Binding a helical surface of DinB with a minibinder

The surface covered by the binder is mostly helical, with a patch of aromatic and aliphatic side chains bordered by many glutamates and a few basic residues. It belongs to the damage-inducible protein DinB from an Ignavibacteriales bacterium. All structures and binding effects described here are computed, and none has been measured.

Target sequence: MDLMIEHFSHLFKYNSWATERSAQSIRSTHKINPDAIRLLSHIISSQYVWLSRITGEKNEMVVWDNFTIEECFTLSVEATSKWINLLEEKNNEFLEKRFKYKNTKGDEFENSLKDIITHVLNHSTYHRAQIAQIIRLSGGIPVSTDYIVYQRELQR

Starting binder, 87 residues: MEEKKKIDEMSDEELLWEIALILRRFFVRGFKDGEEAEESLKYLEELAPEAYERLKDKNKKFKRYYKAILWLIKNIRKNLRKAKKKQ

Predicted structure:
């Protein structure tokens, strides 16, 4: 049992819960806000982009940043499951492995898996905050995505 | 569960939404017991091929989306088998 691996898997579960609640907030308004759904789609497509960079598997999703809300629900579940599966039965040495990748401009970078996972999770939280603000400014009441709220729900 | 609509009466959007809701229950929310979970899996296995038949030629993206659905169903079956063995 590796505590850091377990914690990252737990954070992906949180991330899935939070992304679902962001989708609920978007869906709760009388009209789907196009900027909000685009940001939600970006959260999900980014998870596939990083999986592809780590696994070497082709990412066929990158071109579609205009998912429907239904697609967002299903694809978020798949992406989360694939991230958790990547970590299954791994240890801290796996988290320290470095992965080379290119951005869309062809520039080369290299990062540890630990830093990549941290980025994926933080990136998702950053954009969920933007979604919440869009919903608020549209007159809606966004559903909370705070990590501590997730933890309180688990204790019930 | 909400009342089930006959599959023939569902729009394409309703069909896809129902699939998404069942998947969310398996991976995020949970079921009250294994019987409800098995029942929901059987329903999901009826919905998924219908969605494929309606949508496979309407949207280039749909084949990738359907691949995601099938992959998730496979994982659901694996997890249910593991749960039964621990009984």
């Amino acid at each position: 049992m590796d505590l850091m691996i377990e914690h990252f898997s737990h954070l992906f579960k949180y991330n899935s819960w939070a992304t679902e609640r962001s989708a609920q907030s978007i869906r709760s308004t009388h009209k789907i806000n196009p900027d909000a759904i685009r940001l939600l789609s970006h959260i999900i497509s980014s998870q596939y982009v990083w999986l592809s960079r780590i696994t070497g598997e082709k990412n066929e999703m990158v071109v579609w940043d205009n998912f429907t809300i239904e697609e967002c629900f299903t694809l978020s579940v798949e992406a989360t499951s694939k991230w958790i599966n990547l970590l299954e039965e791994k240890n801290n040495e796996f988290l320290e492995k470095r992965f080379k990748y290119k951005n869309t401009k062809g520039d080369e970078f290299e990062n540890s898996l630990k830093d990549i996972i941290t980025h994926v999770l933080n990136h998702s939280t950053y954009h969920r905050a933007q979604i919440a603000q869009i919903i608020r400014l549209s007159g809606g009441i966004p559903v909370s995505t705070d990590y501590i709220v997730y933890q309180r729900e688990l204790q019930r | 569960m909400e009342e089930k609509k006959k599959i023939d009466e569902m729009s394409d959007e309703e069909l896809l939404w129902e699939i998404a809701l069942i998947l969310r229950r398996f991976f995020v929310r949970g079921f009250k017991d294994g019987e409800e979970a098995e029942e929901s899996l059987k329903y999901l296995e009826e919905l998924a091929p219908e969605a494929y038949e309606r949508l496979k030629d309407k949207n280039k993206k749909f084949k990738r989306y359907y691949k995601a659905i099938l992959w998730l169903i496979k994982n659901i079956r694996k997890n249910l088998r593991k749960a039964k063995k621990k009984q």

At the center of the site lie the target's Phe73, Thr74 and Val77, with its Glu20, Glu70, Glu71 and Glu78 around them. The binder meets this surface mainly through helices 2 and 4. Each variant is made from, and compared with, the best design so far, called the baseline.

1. With A68L and L72V, predicted affinity is lower. The binder's Leu68 reaches only target Glu78, as alanine does, while Val72 gives up leucine's contacts with target Val77 and Glu78, and the binder shifts. Shortening residue 72 is a plausible cause, though the swaps are not tested separately.

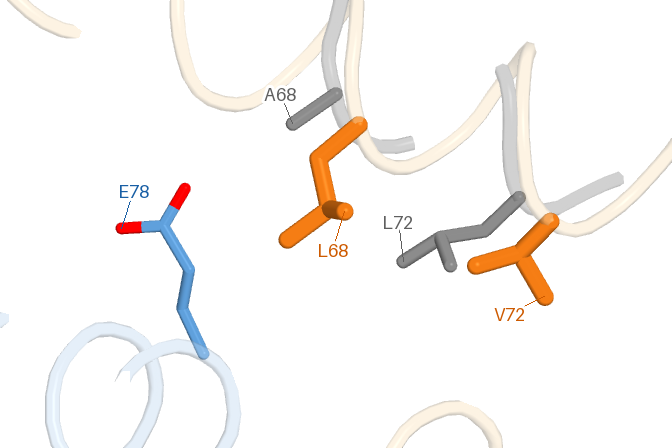
A68L and L72V near target Glu78, with the old binder laid onto the new pose; old side chains are gray, new ones orange and target residues blue. The close-ups each come from a single predicted structure, whose polar contacts are dashed; a bond that most other predictions lack is treated as absent in the text.

2. K61R is favored by the calculation and enters the baseline. In this binder loop, lysine rests against target Trp64. Arginine keeps that contact, hydrogen-bonds to the target backbone at Asp65 and Asn66, and forms a salt bridge with target Glu71. Its broad guanidinium group can serve several acceptors at once, which probably explains the gain.

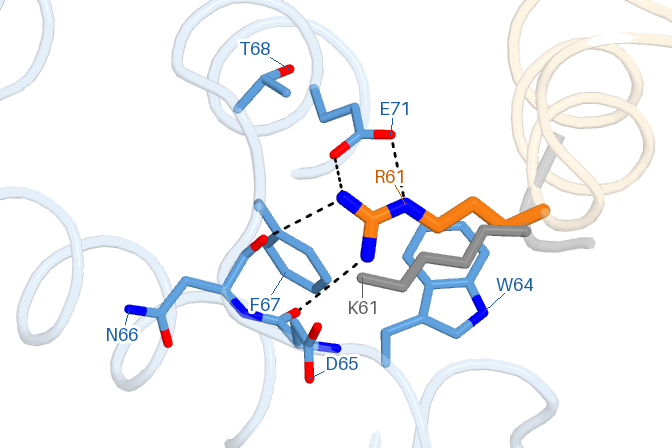
K61R beside target Trp64, Asp65, Asn66 and Glu71.

3. The variant carrying E13V and W17Y is expected to be a weaker binder. The binder's Trp17 spans target Arg27, Glu70 and Phe73, whereas the smaller tyrosine misses Phe73. Binder Glu13 only grazes target Glu70, and valine finds no lasting partner, so the reduced aromatic surface seems the likelier cost.

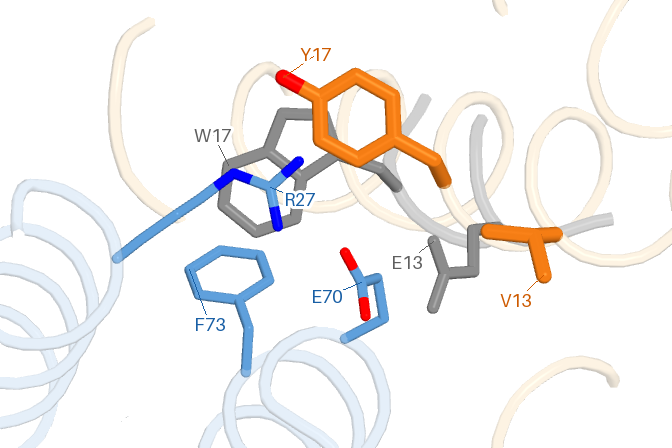
W17Y and E13V with target Arg27, Glu70 and Phe73.

4. Together, E14D and R24E are predicted to be helpful, and both are carried forward. Binder Asp14 forms a salt bridge with target Arg27, where glutamate makes no persistent contact. Binder residue 24 trades its salt bridge to target Glu20 for a like-charge approach, but gains contact with target Phe73, and the binder's Trp17 extends onto target Ala23 and Gln24. These gains apparently outweigh the repulsion, although neither swap can be credited alone.

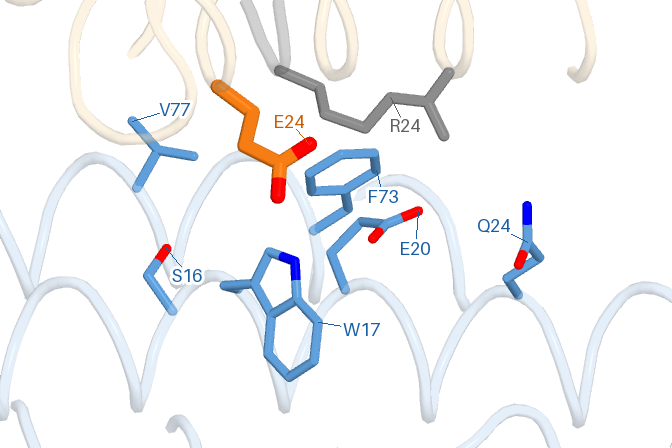
R24E among target Ser16, Glu20, Phe73 and Val77.

5. W17Y paired with W71Y is disfavored by the calculation. Binder Tyr17 retains target Arg27 and Phe73 but loses Ala23, Gln24 and Glu70. Binder Tyr71 exchanges contact with target Ser81 for a hydrogen bond to Asn85. The new bond seems insufficient to repay the surface that the larger rings cover.

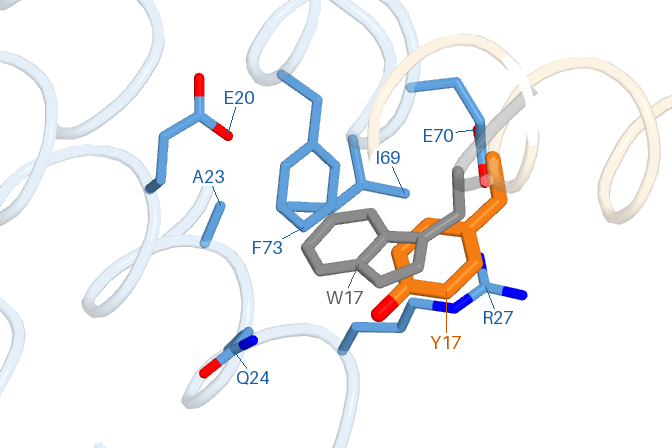
W17Y against target Ala23, Gln24, Arg27, Glu70 and Phe73.

6. Predicted affinity is lower for F31S with A68E. Binder residue 31, in a loop, has no stable contact with the target in either form. On helix 4, however, Glu68 puts a carboxylate beside target Glu78, where alanine sits without any charge conflict. Repulsion is a reasonable explanation, though an indirect effect of the loop swap remains possible.

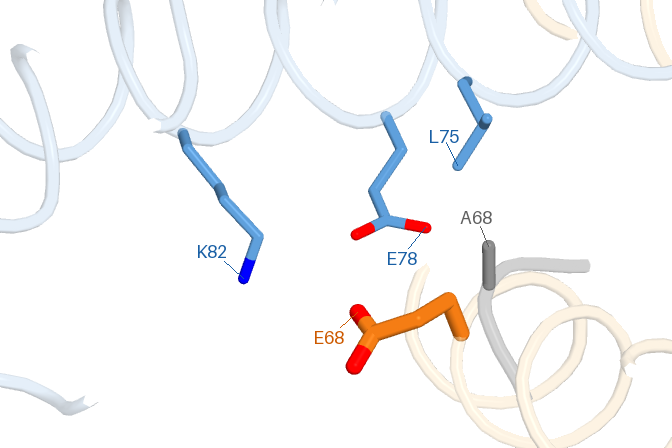
A68E near target Leu75, Glu78 and Lys82.

7. R61P and L72F in combination are predicted to be very harmful. Binder Pro61 lies against target Trp64, Asn66 and Phe67, but cannot reproduce arginine's hydrogen bond to the Asn66 backbone or its salt bridge with Glu71. Binder Phe72 keeps the same partners as leucine. The contacts thus point toward the loop, which proline may also distort, without excluding a poor fit of the larger ring.

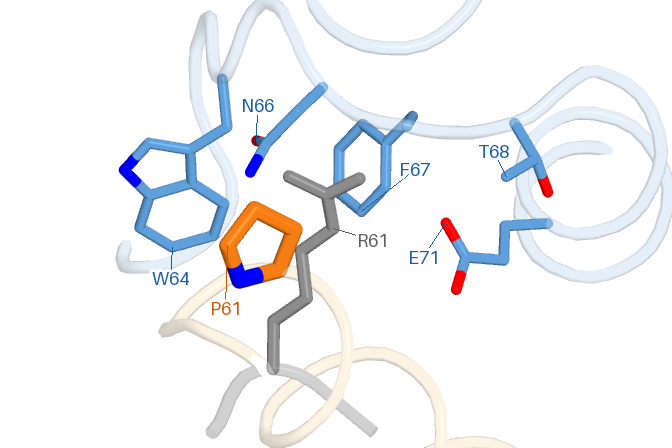
R61P beside target Trp64, Asn66, Phe67 and Glu71.

8. A much weaker binder is expected from E13A with Y65K. Binder Ala13 still touches target Glu70. The binder's Tyr65 lies over target Glu71 and Thr74 and hydrogen-bonds to the threonine, while lysine turns toward target Leu75 and Glu78, forming a salt bridge with the latter but approaching the positive Lys82. The binder shifts, suggesting that the tyrosine helps to position helix 4.

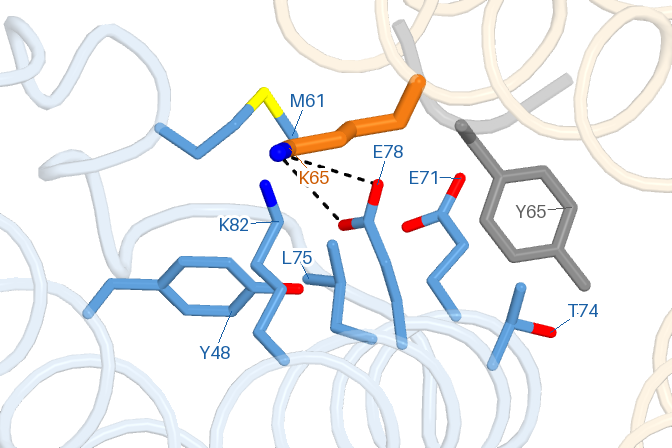
Y65K with target Glu71, Thr74, Leu75, Glu78 and Lys82.

9. The calculation strongly disfavors L16V with L72P. Binder Val16 preserves the contact with target Glu70, but Pro72 no longer engages target Val77 or Glu78. Proline also lacks the amide hydrogen needed for helical hydrogen bonding, so disruption of helix 4 may compound the lost packing.

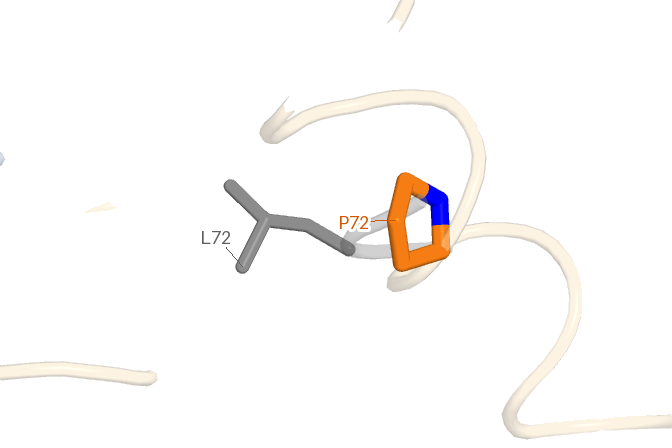
L72P, with the old binder laid onto the new pose and no target residue near enough to draw.

10. For L23Q and E24T, predicted affinity is far lower. Binder Gln23 replaces leucine's marginal contacts with a hydrogen bond to target Thr74 and packing against Val77. Binder Thr24 only skims target Glu20 and Phe73, which glutamate contacts more fully. Threonine's short reach and modest helix propensity may be responsible, as may the cost of stripping water from the new amide.

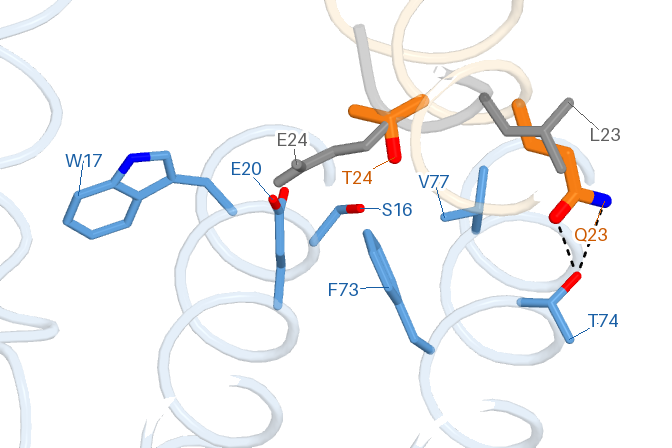
E24T and L23Q near target Glu20, Phe73, Thr74 and Val77.

11. L72D alone is predicted to be very harmful. The binder's Leu72 sits against target Val77 and Glu78; with aspartate, the binder cannot be placed reliably, so no new contacts can be described. A carboxylate between a nonpolar side chain and another acid would probably suffer both desolvation and repulsion.

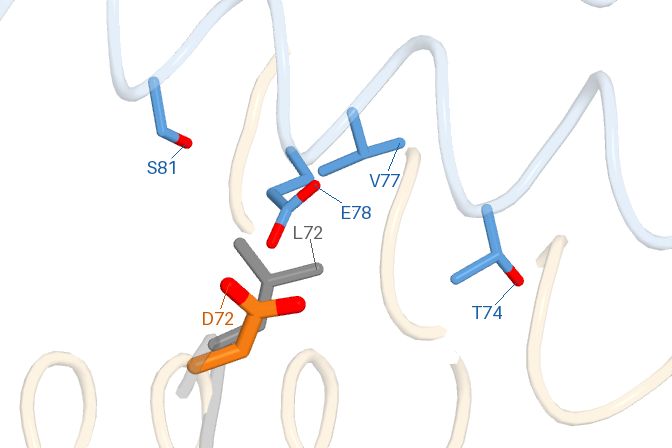
L72D laid onto the earlier design's pose, with target Thr74, Val77, Glu78 and Ser81.

12. The W17Q variant is expected to be a far weaker binder. Of the target residues under the binder's tryptophan, namely Ala23, Gln24, Arg27, Glu70 and Phe73, glutamine retains only Arg27. Binder Asp14 also loses its salt bridge, and binder Leu21 its contact with target Phe73. This isolated swap suggests that the indole both anchors helix 2 and supports neighboring interactions.

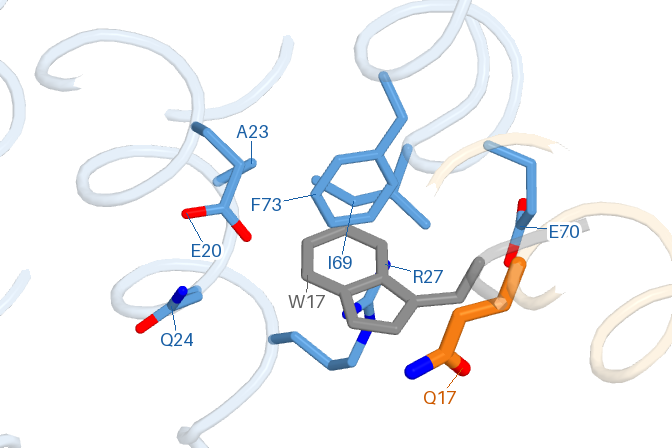
W17Q facing target Ala23, Gln24, Arg27, Glu70 and Phe73.

13. V28A gives lower predicted affinity. The binder's valine touches the target's Lys13 and Trp17. Alanine keeps the lysine contact and gains a backbone hydrogen bond to target Tyr150, but no longer reaches the tryptophan. The lost nonpolar surface appears to matter more than the added bond.

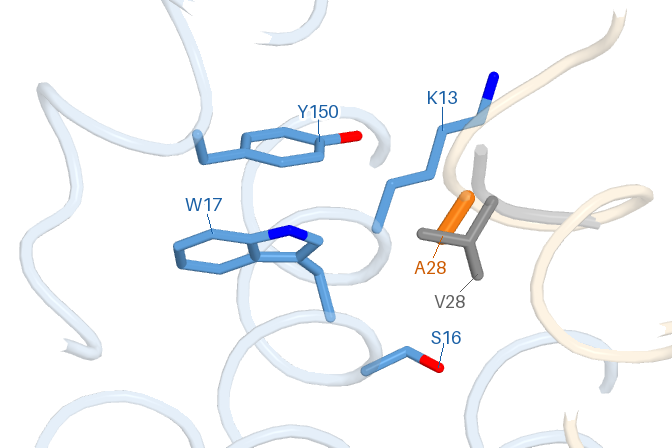
V28A beside target Lys13, Ser16, Trp17 and Tyr150.

14. With L16A and F27L, predicted affinity is higher, and this variant becomes the baseline. Binder Ala16 still meets target Glu70, while Leu27 keeps target Val77 and exchanges Ser81 for Thr80. Nearby, binder Glu24 leaves target Glu20 and hydrogen-bonds to the target's Ser16 and Trp17 backbone. The smaller side chains may let helix 2 settle with less repulsion, but their separate contributions are unknown.

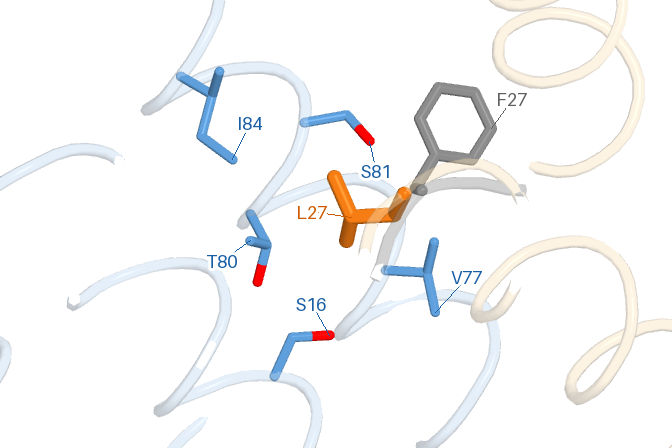
F27L against target Val77, Thr80, Ser81 and Ile84.

15. G34A with W71F is predicted to be harmless but no improvement, so the baseline stands. Binder residue 34, in helix 3, makes no lasting target contact before or after. Binder Phe71 loses target Ser81 yet still covers target Glu78 and Lys82, suggesting that a smaller aromatic ring can suffice here.

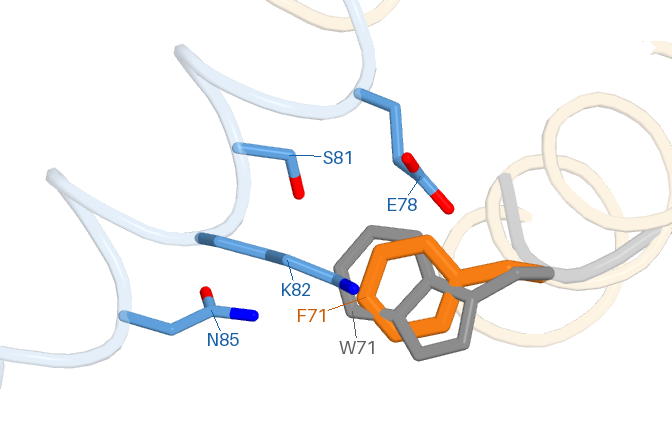
W71F with target Glu78, Ser81, Lys82 and Asn85.

16. V28F combined with W71F is disfavored by the calculation. Binder Phe28 keeps target Lys13, leaves Tyr150 and spreads across Ser16, Val77, Thr80, Ser81 and Ile84. Meanwhile, binder Glu24 loses its packing against target Ser16 and its bond to the target backbone. Since W71F is tolerated in variant 15 with the same contacts, crowding by Phe28 is the likelier cause.

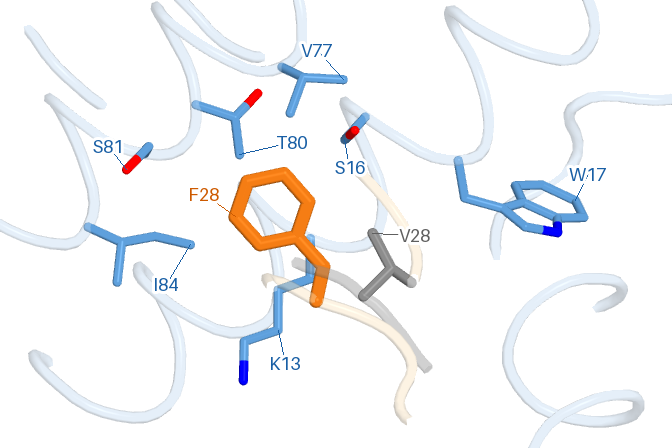
V28F among target Lys13, Ser16, Val77, Thr80, Ser81 and Ile84.

17. E24Q leaves predicted affinity essentially unchanged, and the baseline keeps glutamate. Binder Gln24 preserves the hydrogen bond to target Ser16, bonds to the target backbone at Ser16 instead of Trp17, and touches target Glu20 and Val77 as well as Phe73. Reach and hydrogen bonding therefore seem more important here than negative charge.

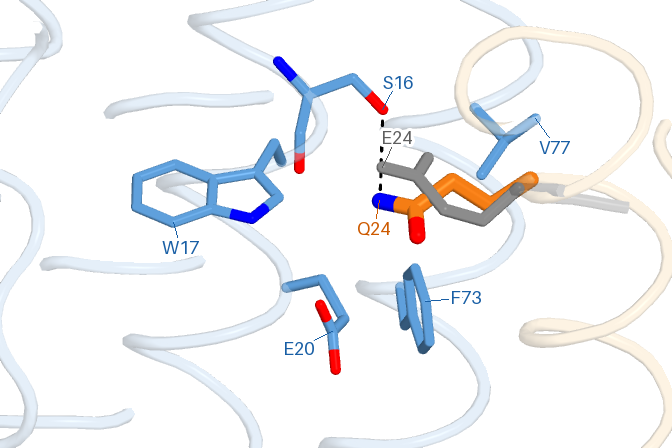
E24Q near target Ser16, Trp17, Glu20, Phe73 and Val77.

18. Predicted affinity is much lower with V28F and Y65L. Binder Phe28 spreads as in variant 16, and binder Glu24 again loses its bond to the target backbone. Binder Leu65 keeps target Thr74 but exchanges Glu71 for Glu78. The larger setback suggests an additional cost from removing the tyrosine, consistent with variant 8.

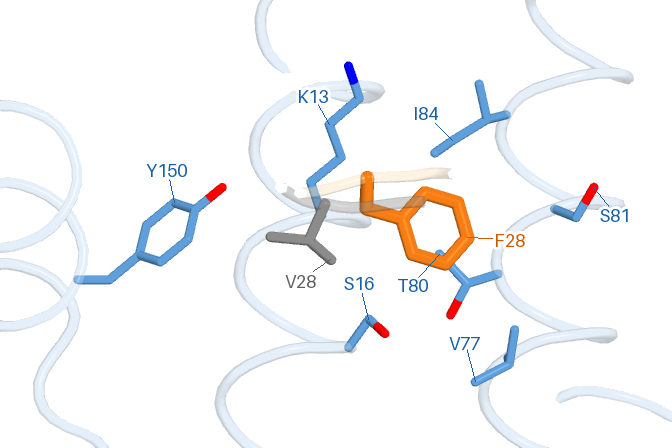
V28F with target Lys13, Ser16, Val77, Thr80, Ile84 and Tyr150.

The best design overall is variant 14, which carries E14D, L16A, R24E, F27L and K61R. Its interface is modelled with confidence, and it is expected to be a much stronger binder than the starting design.

Final sequence: MEEKKKIDEMSDEDLAWEIALILERFLVRGFKDGEEAEESLKYLEELAPEAYERLKDKNKRFKRYYKAILWLIKNIRKNLRKAKKKQ

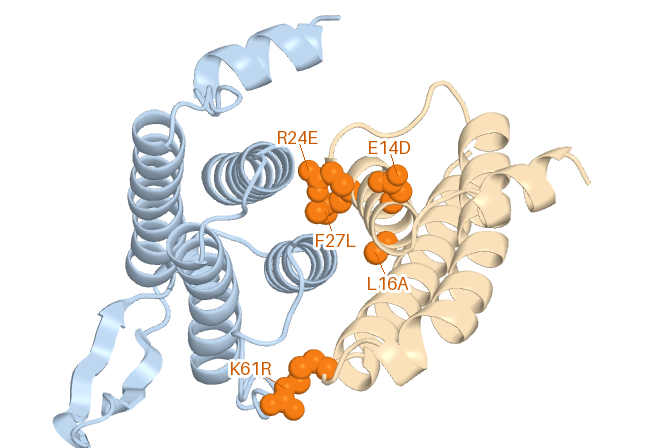
The final complex, with the target pale blue, the binder pale orange and side chains that differ from the start shown as orange spheres.

The predictions favor a binder that covers this target's nonpolar center with well-fitted side chains. The clearest anchors are binder Trp17, spanning the target from Ala23 and Arg27 to Phe73, and binder Leu72, against target Val77 and Glu78. Binder Tyr65 over target Glu71 and Thr74 also appears important, on the evidence of paired swaps. Valine is preferred at binder position 28, leucine at 27 is favored in company with alanine at 16, and position 71 appears to accept tryptophan or phenylalanine.

Around that center, the calculation favors arginine at binder position 61, although in the final model it lies against target Phe67 and its earlier polar bonds do not persist. It also favors a design with aspartate at binder position 14, facing target Arg27, and glutamate or glutamine at position 24, reaching target Ser16. The predictions argue against shrinking binder residue 17 or 28 and against aspartate at 72. Less directly, they warn against an acid at 68, proline at 61 or 72, glutamine at 23 together with threonine at 24, and a bulky ring at 28, even though that ring touches more of the target.